The target is bacterial large ribosomal subunit protein uL23: MRPVHEIIHRAVVTEKSVMERAHSRYAFEVASDASKPVIRQAVEDFFKVNVVSVRTIKVPEKKRRFGRYPGKKPVWKKAIVTLKEGQKIEMLEAE

The starting binder is a nanobody (VHH): QVQLVESGGGMVQPGGSLRLSCAASGFTHPALVLSWVRRAPGKGPEWVSDIVVATDKTYYADSVKGRFTISRDNAKNTLYLQMNSLKPEDTALYYCVKYYMRGLELRDSWGQGTQVTVSS

This is the structural model for those sequences.
Amino acid sequence: MRPVHEIIHRAVVTEKSVMERAHSRYAFEVASDASKPVIRQAVEDFFKVNVVSVRTIKVPEKKRRFGRYPGKKPVWKKAIVTLKEGQKIEMLEAE
Amino acid sequence: QVQLVESGGGMVQPGGSLRLSCAASGFTHPALVLSWVRRAPGKGPEWVSDIVVATDKTYYADSVKGRFTISRDNAKNTLYLQMNSLKPEDTALYYCVKYYMRGLELRDSWGQGTQVTVSS
């Protein structure tokens, strides 16, 4: 069993992702082995929101260097969640 | 300052029960998940249980499922772990852990731990 606190690692903030929040979309870095239903449930439970869709994207990390072949980079998983119309995740809004 | 103080540990015979408590104070960030983690002598930390604060949904490591129950009292800011049918392999220092968002990252805060010893 994977601990539920390990599903969502961080919120992803870029200029694009901040503008997407006006459309109730939030981006997160998530556990690489987390399925869409697991991600949906974690977000709904953590932030007390309704998630209407989840998309996942495998993202290469471009700035890391390891070992003998410094261009080889670990993949991480990004989740884009869309909330029920009008809902926001208040603790992710900067204050 | 977040401060987590565990209590309720002690020595118990196999098959016995203990109830651990964790009192929380000084919250500046609301918790997303409260957890119990244990560290047996000479071993790394082992996750025991999570409770999701917004929904009270609970999750358990397979090694404790059916024997341990996590719960909390929101009014008292207290997290509990009811441990039944204790086994010698449950002997460990038990930590209360708070997971919360600070800025963009999930962060953790740990208590000092309470010792549970199950004599064989």

The site includes target helix residues V4, H5, D45, F46, F47 and M91, a strand running from H9 to A11, and nearby loops. The binder's CDR1 lies against the helices, CDR2 forms hydrogen bonds and a salt bridge with them, and CDR3 pairs its backbone with the strand. Residues are numbered sequentially along each chain, not by an antibody scheme. All structures and binding effects here, however plausible, are computed rather than measured.

What does L32F/L104I do in the first trial? Predicted affinity falls, so the starting design remains the running best. In CDR1, binder F32 meets target F47 and M91, as leucine does. In CDR3, I104 keeps the backbone hydrogen bond to target A11 and the contact with V13, and adds packing on A11. These similar contacts do not explain the loss, and neither replacement can be blamed alone.

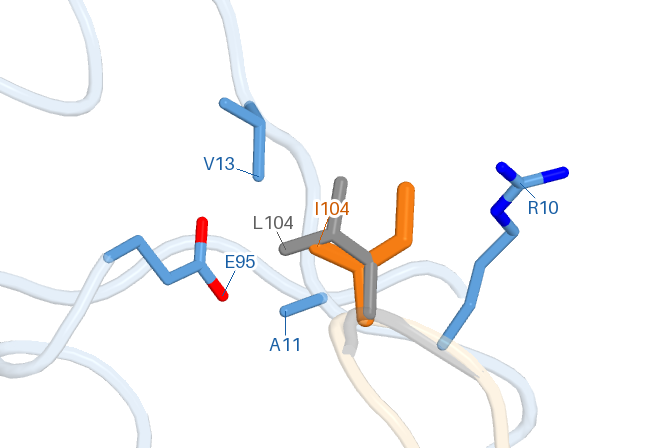
L104I is shown with target R10, A11, V13 and E95, with the old side chain gray, the new one orange and target residues blue. In every panel, a dashed line is a polar contact in that particular model; the discussion ignores those that don't recur across predictions.

What happens when G103R puts a side chain on a CDR3 glycine? The modelled interaction gets stronger, and R103 joins the running best. Glycine has no steady partner, whereas the arginine's backbone forms a hydrogen bond to E95, the target's C-terminal residue. Binder A54 also gains contact with target K48. Since the new bond uses the backbone, the gain need not come from arginine's charge.

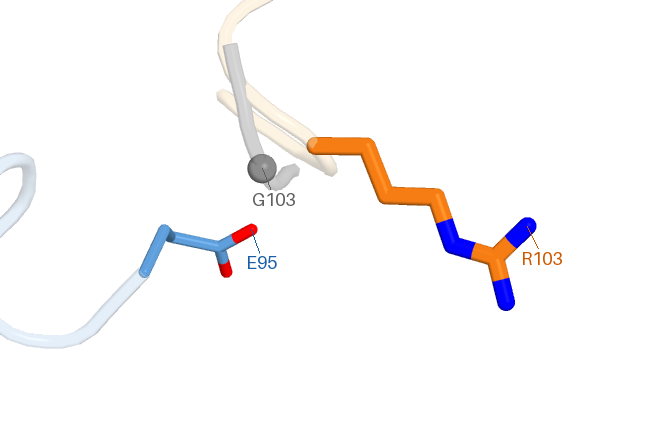
G103R is shown beside target E95.

How does the CDR3 pair Y99L/L104F fare? It is expected to reduce affinity greatly and is set aside. Binder F104 keeps the leucine's contacts with target A11, V13 and L92. L99 still touches target H5 but cannot make tyrosine's hydrogen bond, and binder D50 loses its bond to the H5 backbone. A looser hold on H5 is a plausible cause, though the two replacements are not separated.

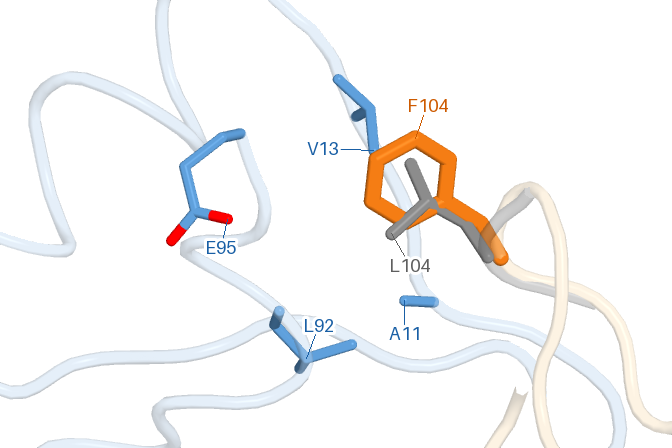
L104F appears with target A11, V13, L92 and E95.

What is the effect of S35R in CDR1? Predicted affinity falls sharply, and serine stays. Binder S35 only grazes target H5, and with arginine the complex cannot be placed reliably. There may be too little room for a long, charged side chain, but no dependable contacts are available to check that.

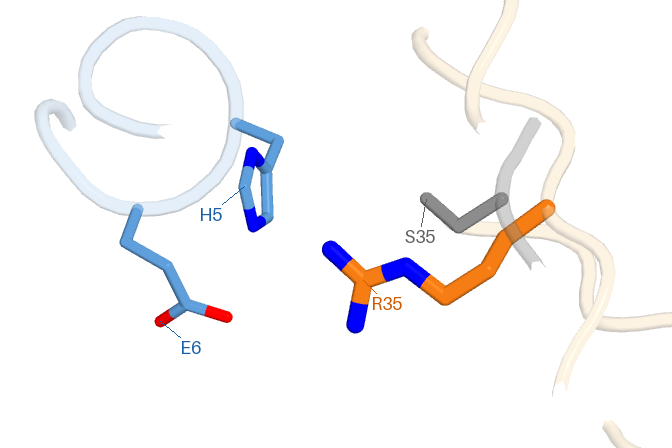
S35R is drawn with target H5 and E6.

Does A54K in CDR2 make a difference? The modelled interaction is about as strong as before, so the running best keeps alanine. Binder A54 rests against target K48, and lysine keeps that contact while also reaching F47. Touching an additional residue does not necessarily raise predicted affinity.

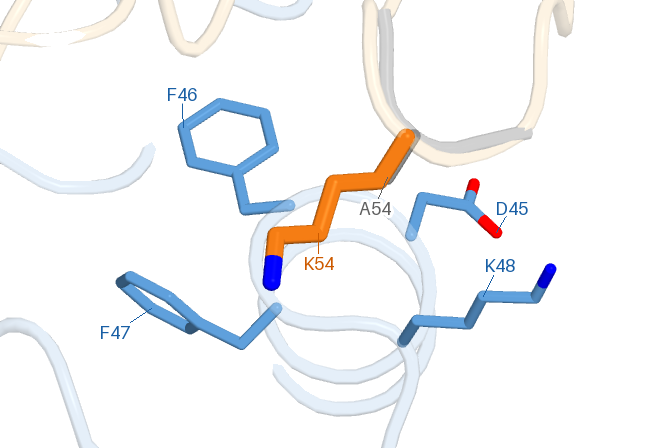
A54K is shown near target D45, F46, F47 and K48.

What if L104R brings a charge next to the target strand? Predicted affinity holds roughly level, and leucine is retained. Arginine preserves the backbone bond to target A11 and the packing on A11 and V13. It trades contact with target L92 for contact with E95, including a hydrogen bond to that residue's backbone, but comes close to the positive charge of target R21. These gains and costs may cancel.

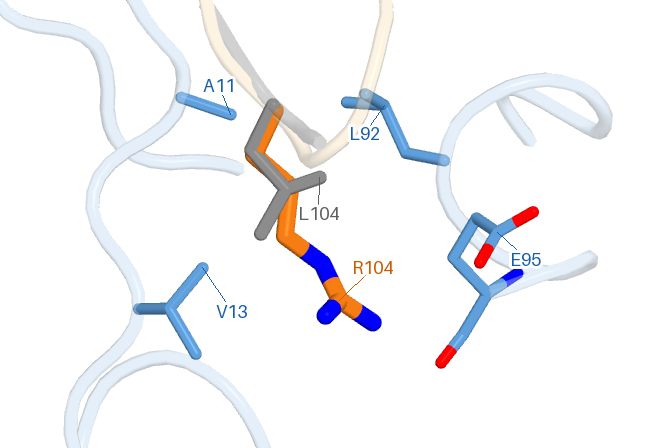
L104R appears alongside target A11, V13, L92 and E95.

How does the interface respond to V33F in CDR1? The modelled interaction gets much weaker, so valine stays. Binder V33 nestles against target V4, H5 and F46. Phenylalanine keeps H5 and F46 but loses V4, while binder W47 gains contact with target H5 and binder A54 leaves target K48. This rearrangement suggests that the ring is too large for the space and shifts the binder.

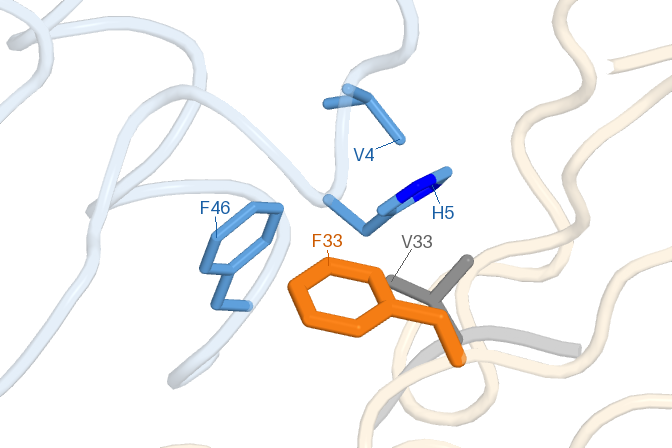
V33F is shown among target V4, H5 and F46.

What comes of reversing a CDR3 charge with R103D? Little change in affinity is expected, and R103 stays in the running best. The backbone hydrogen bond to target E95 disappears, and aspartate places its negative charge near that glutamate. Neither the bond nor charge attraction therefore seems to explain the earlier gain. Perhaps replacing flexible glycine steadies the loop.

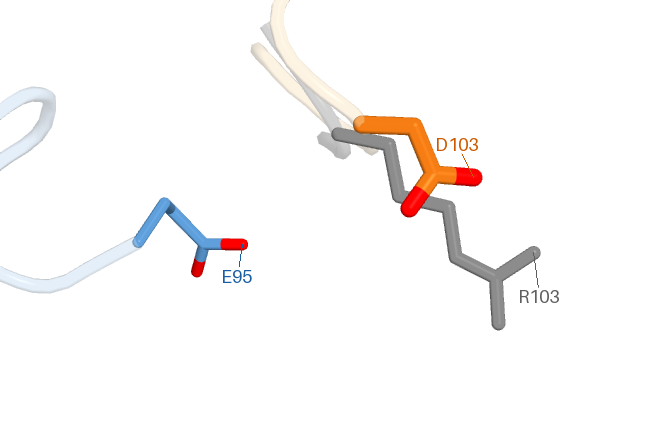
R103D is drawn beside target E95.

What does S35Q/R103Y do across CDR1 and CDR3? Predicted affinity falls steeply, and neither replacement is kept. Binder S35 lightly touches target H5 and R103 bonds to target E95, but the variant has no trustworthy bound arrangement to compare. Given the S35R result and the tolerance for aspartate at 103, the larger residue at 35 is the likelier cause, although this trial does not isolate it.

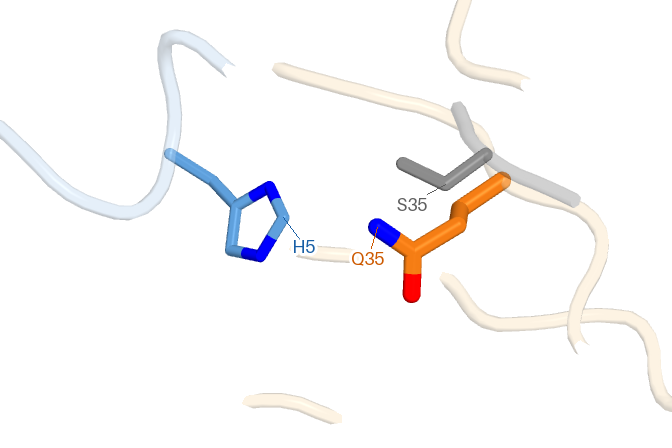
S35Q is shown next to target H5.

How does Y99L/L106F in CDR3 compare with the running best? Its modelled interaction is far weaker, and the pair is dropped. Beforehand, binder Y99 packs and hydrogen-bonds with target H5, and L106 pairs its backbone with target H9. Afterwards the binder's position is too uncertain to read contacts. Both trials containing Y99L show large losses, which casts suspicion on leucine at 99, but each includes another replacement.

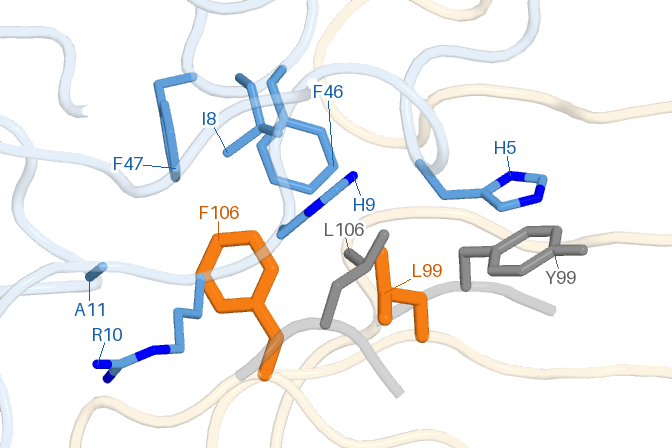
Y99L/L106F appears with target H5, I8, H9, R10, A11, F46 and F47.

What follows from K57R/Y99W, in CDR2 and CDR3? Predicted affinity rises, and both replacements join R103 in the running best. Binder R57 keeps the salt bridge to target D45 and also packs against it. W99 lies against target H5 without tyrosine's hydrogen bond, and framework W47 regains contact with target M1. That hydrogen bond is thus dispensable in this pair, and an aromatic face against the histidine may matter more. Neither replacement can take the credit alone.

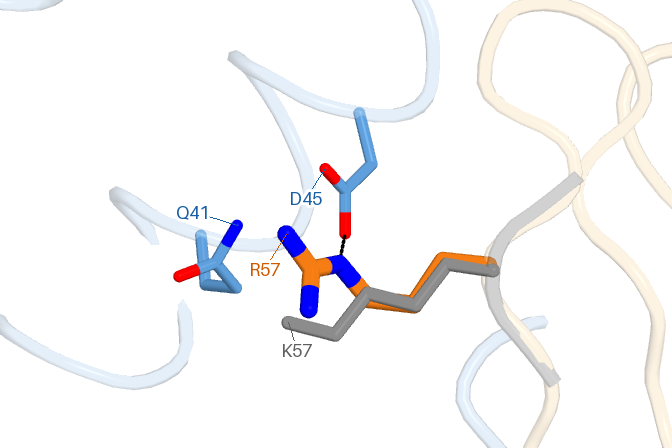
K57R is drawn with target Q41 and D45.

What about two hydrophobic replacements, D50V/M101W? They are expected to reduce affinity substantially, so the running best stands. In CDR3, M101 touches only target M91, while tryptophan also reaches I8, R10, A11, F28, F47 and L92. In CDR2, however, D50 hydrogen-bonds to the backbone of target V4 and H5 and to the H5 side chain, whereas valine merely touches P3. Aspartate suits the exposed backbone NH groups at the start of a helix. Losing that anchor may outweigh the added packing, though the tryptophan could itself be disruptive.

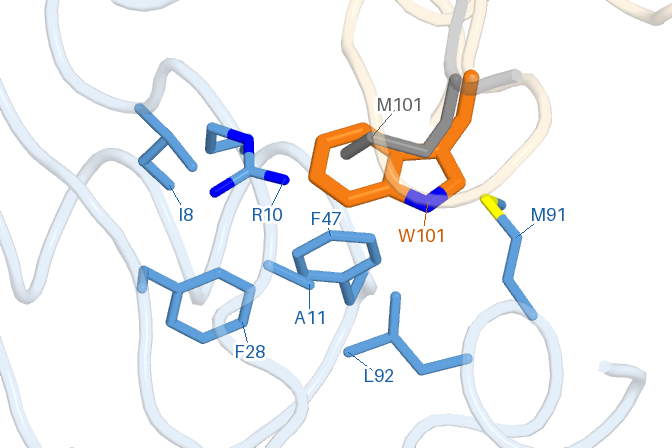
M101W is shown among target I8, R10, A11, F28, F47, M91 and L92.

What does T55V, which swaps a hydroxyl for a methyl, do in CDR2? The modelled interaction gets stronger, and V55 is carried forward. Both side chains rest on target D45, and nearby binder V52 gains contact with target V4. Threonine shows no hydrogen bond to the target here, so valine may fill the same space without the cost of taking a hydroxyl out of water.

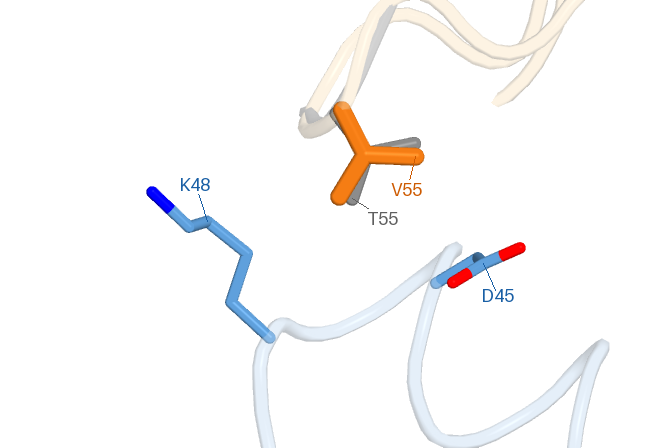
T55V appears near target D45 and K48.

Does E105Y in CDR3 alter the picture? Predicted affinity is essentially unchanged, and glutamate remains. Either side chain lies against target R10, while with tyrosine the neighbouring binder L104 loses contact with target L92. A negative charge at 105 appears unnecessary despite the arginine opposite.

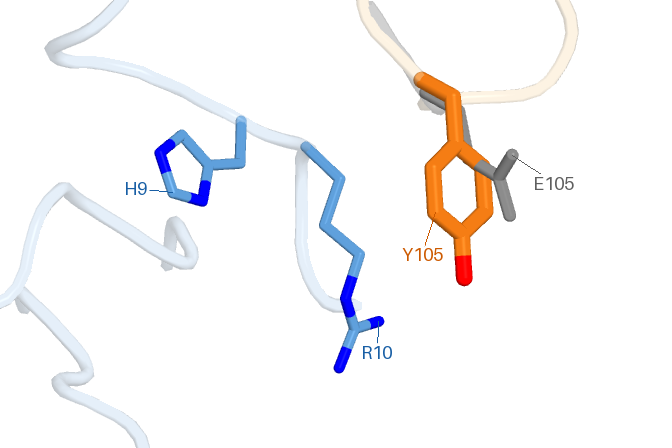
E105Y is drawn with target H9 and R10.

How does L32Y fare in CDR1? The modelled interaction weakens greatly, so leucine is kept. Binder L32 sits on the hydrophobic patch of target F46, F47 and M91, while tyrosine only brushes F46. Binder D50 also loses its packing on target H5, and binder A54 its contact with target K48. The longer, polar-tipped ring probably fits this patch poorly. Phenylalanine keeps its contacts in the first trial, so the hydroxyl may add to the difficulty.

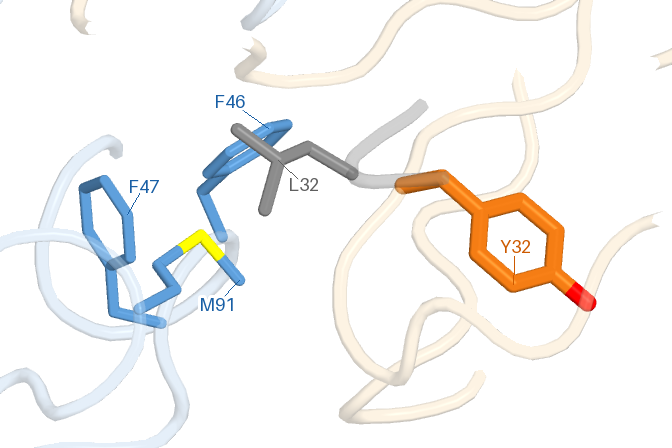
L32Y is shown with target F46, F47 and M91.

What happens when R57K/R103G restores two starting residues? Predicted affinity falls, and both arginines stay. Binder K57 still forms the salt bridge to target D45 and also packs against it. R103 only skims target E95 in the running best, and glycine instead skims L92, while binder L104 loses its packing on that target leucine. This fits the idea that glycine loosens CDR3, but the loss cannot be assigned to either position alone.

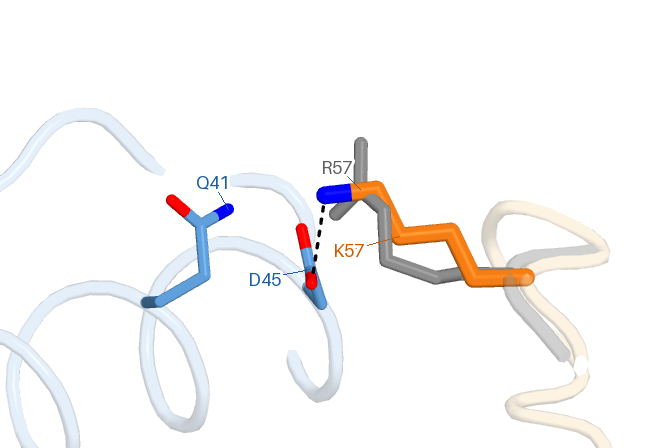
R57K appears beside target Q41 and D45.

The best design overall carries T55V/K57R/Y99W/G103R, with a confidently modelled interface and much higher predicted affinity than the start: QVQLVESGGGMVQPGGSLRLSCAASGFTHPALVLSWVRRAPGKGPEWVSDIVVAVDRTYYADSVKGRFTISRDNAKNTLYLQMNSLKPEDTALYYCVKWYMRRLELRDSWGQGTQVTVSS

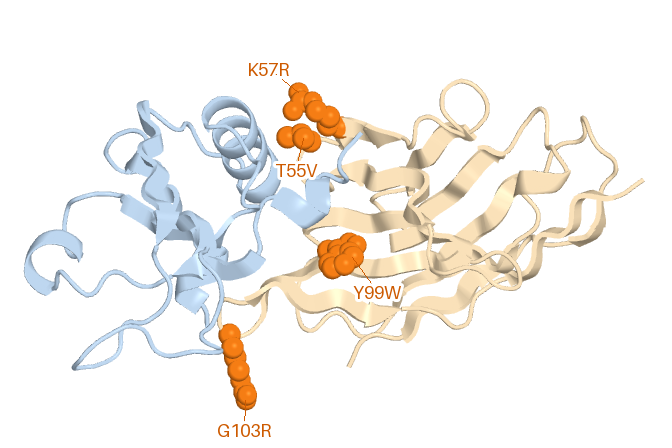
The whole final complex shows the target in pale blue and the binder in pale orange, with side chains that differ from the start as orange spheres.

Against this target, the predictions favor a close fit around its V4 and H5: aspartate at binder position 50 for hydrogen bonds, compact valine at 33, small serine at 35 and an aromatic ring at 99. They favor leucine at binder 32 against target F46, F47 and M91, and valine at 55 with a positive side chain at 57 against target D45. Arginine at 57 is favored as a pair with tryptophan at 99.

In CDR3, the favored designs keep the backbone pairing of binder 104 and 106 with target A11 and H9. Side chains nearby are freer, with arginine or aspartate serving at 103, leucine or arginine at 104, and glutamate or tyrosine at 105. The predictions argue against glycine at 103 and bulkier residues at 32, 33 and 35 and, less certainly, against leucine at 99 or giving up the D50 hydrogen bonds for more hydrophobic contact.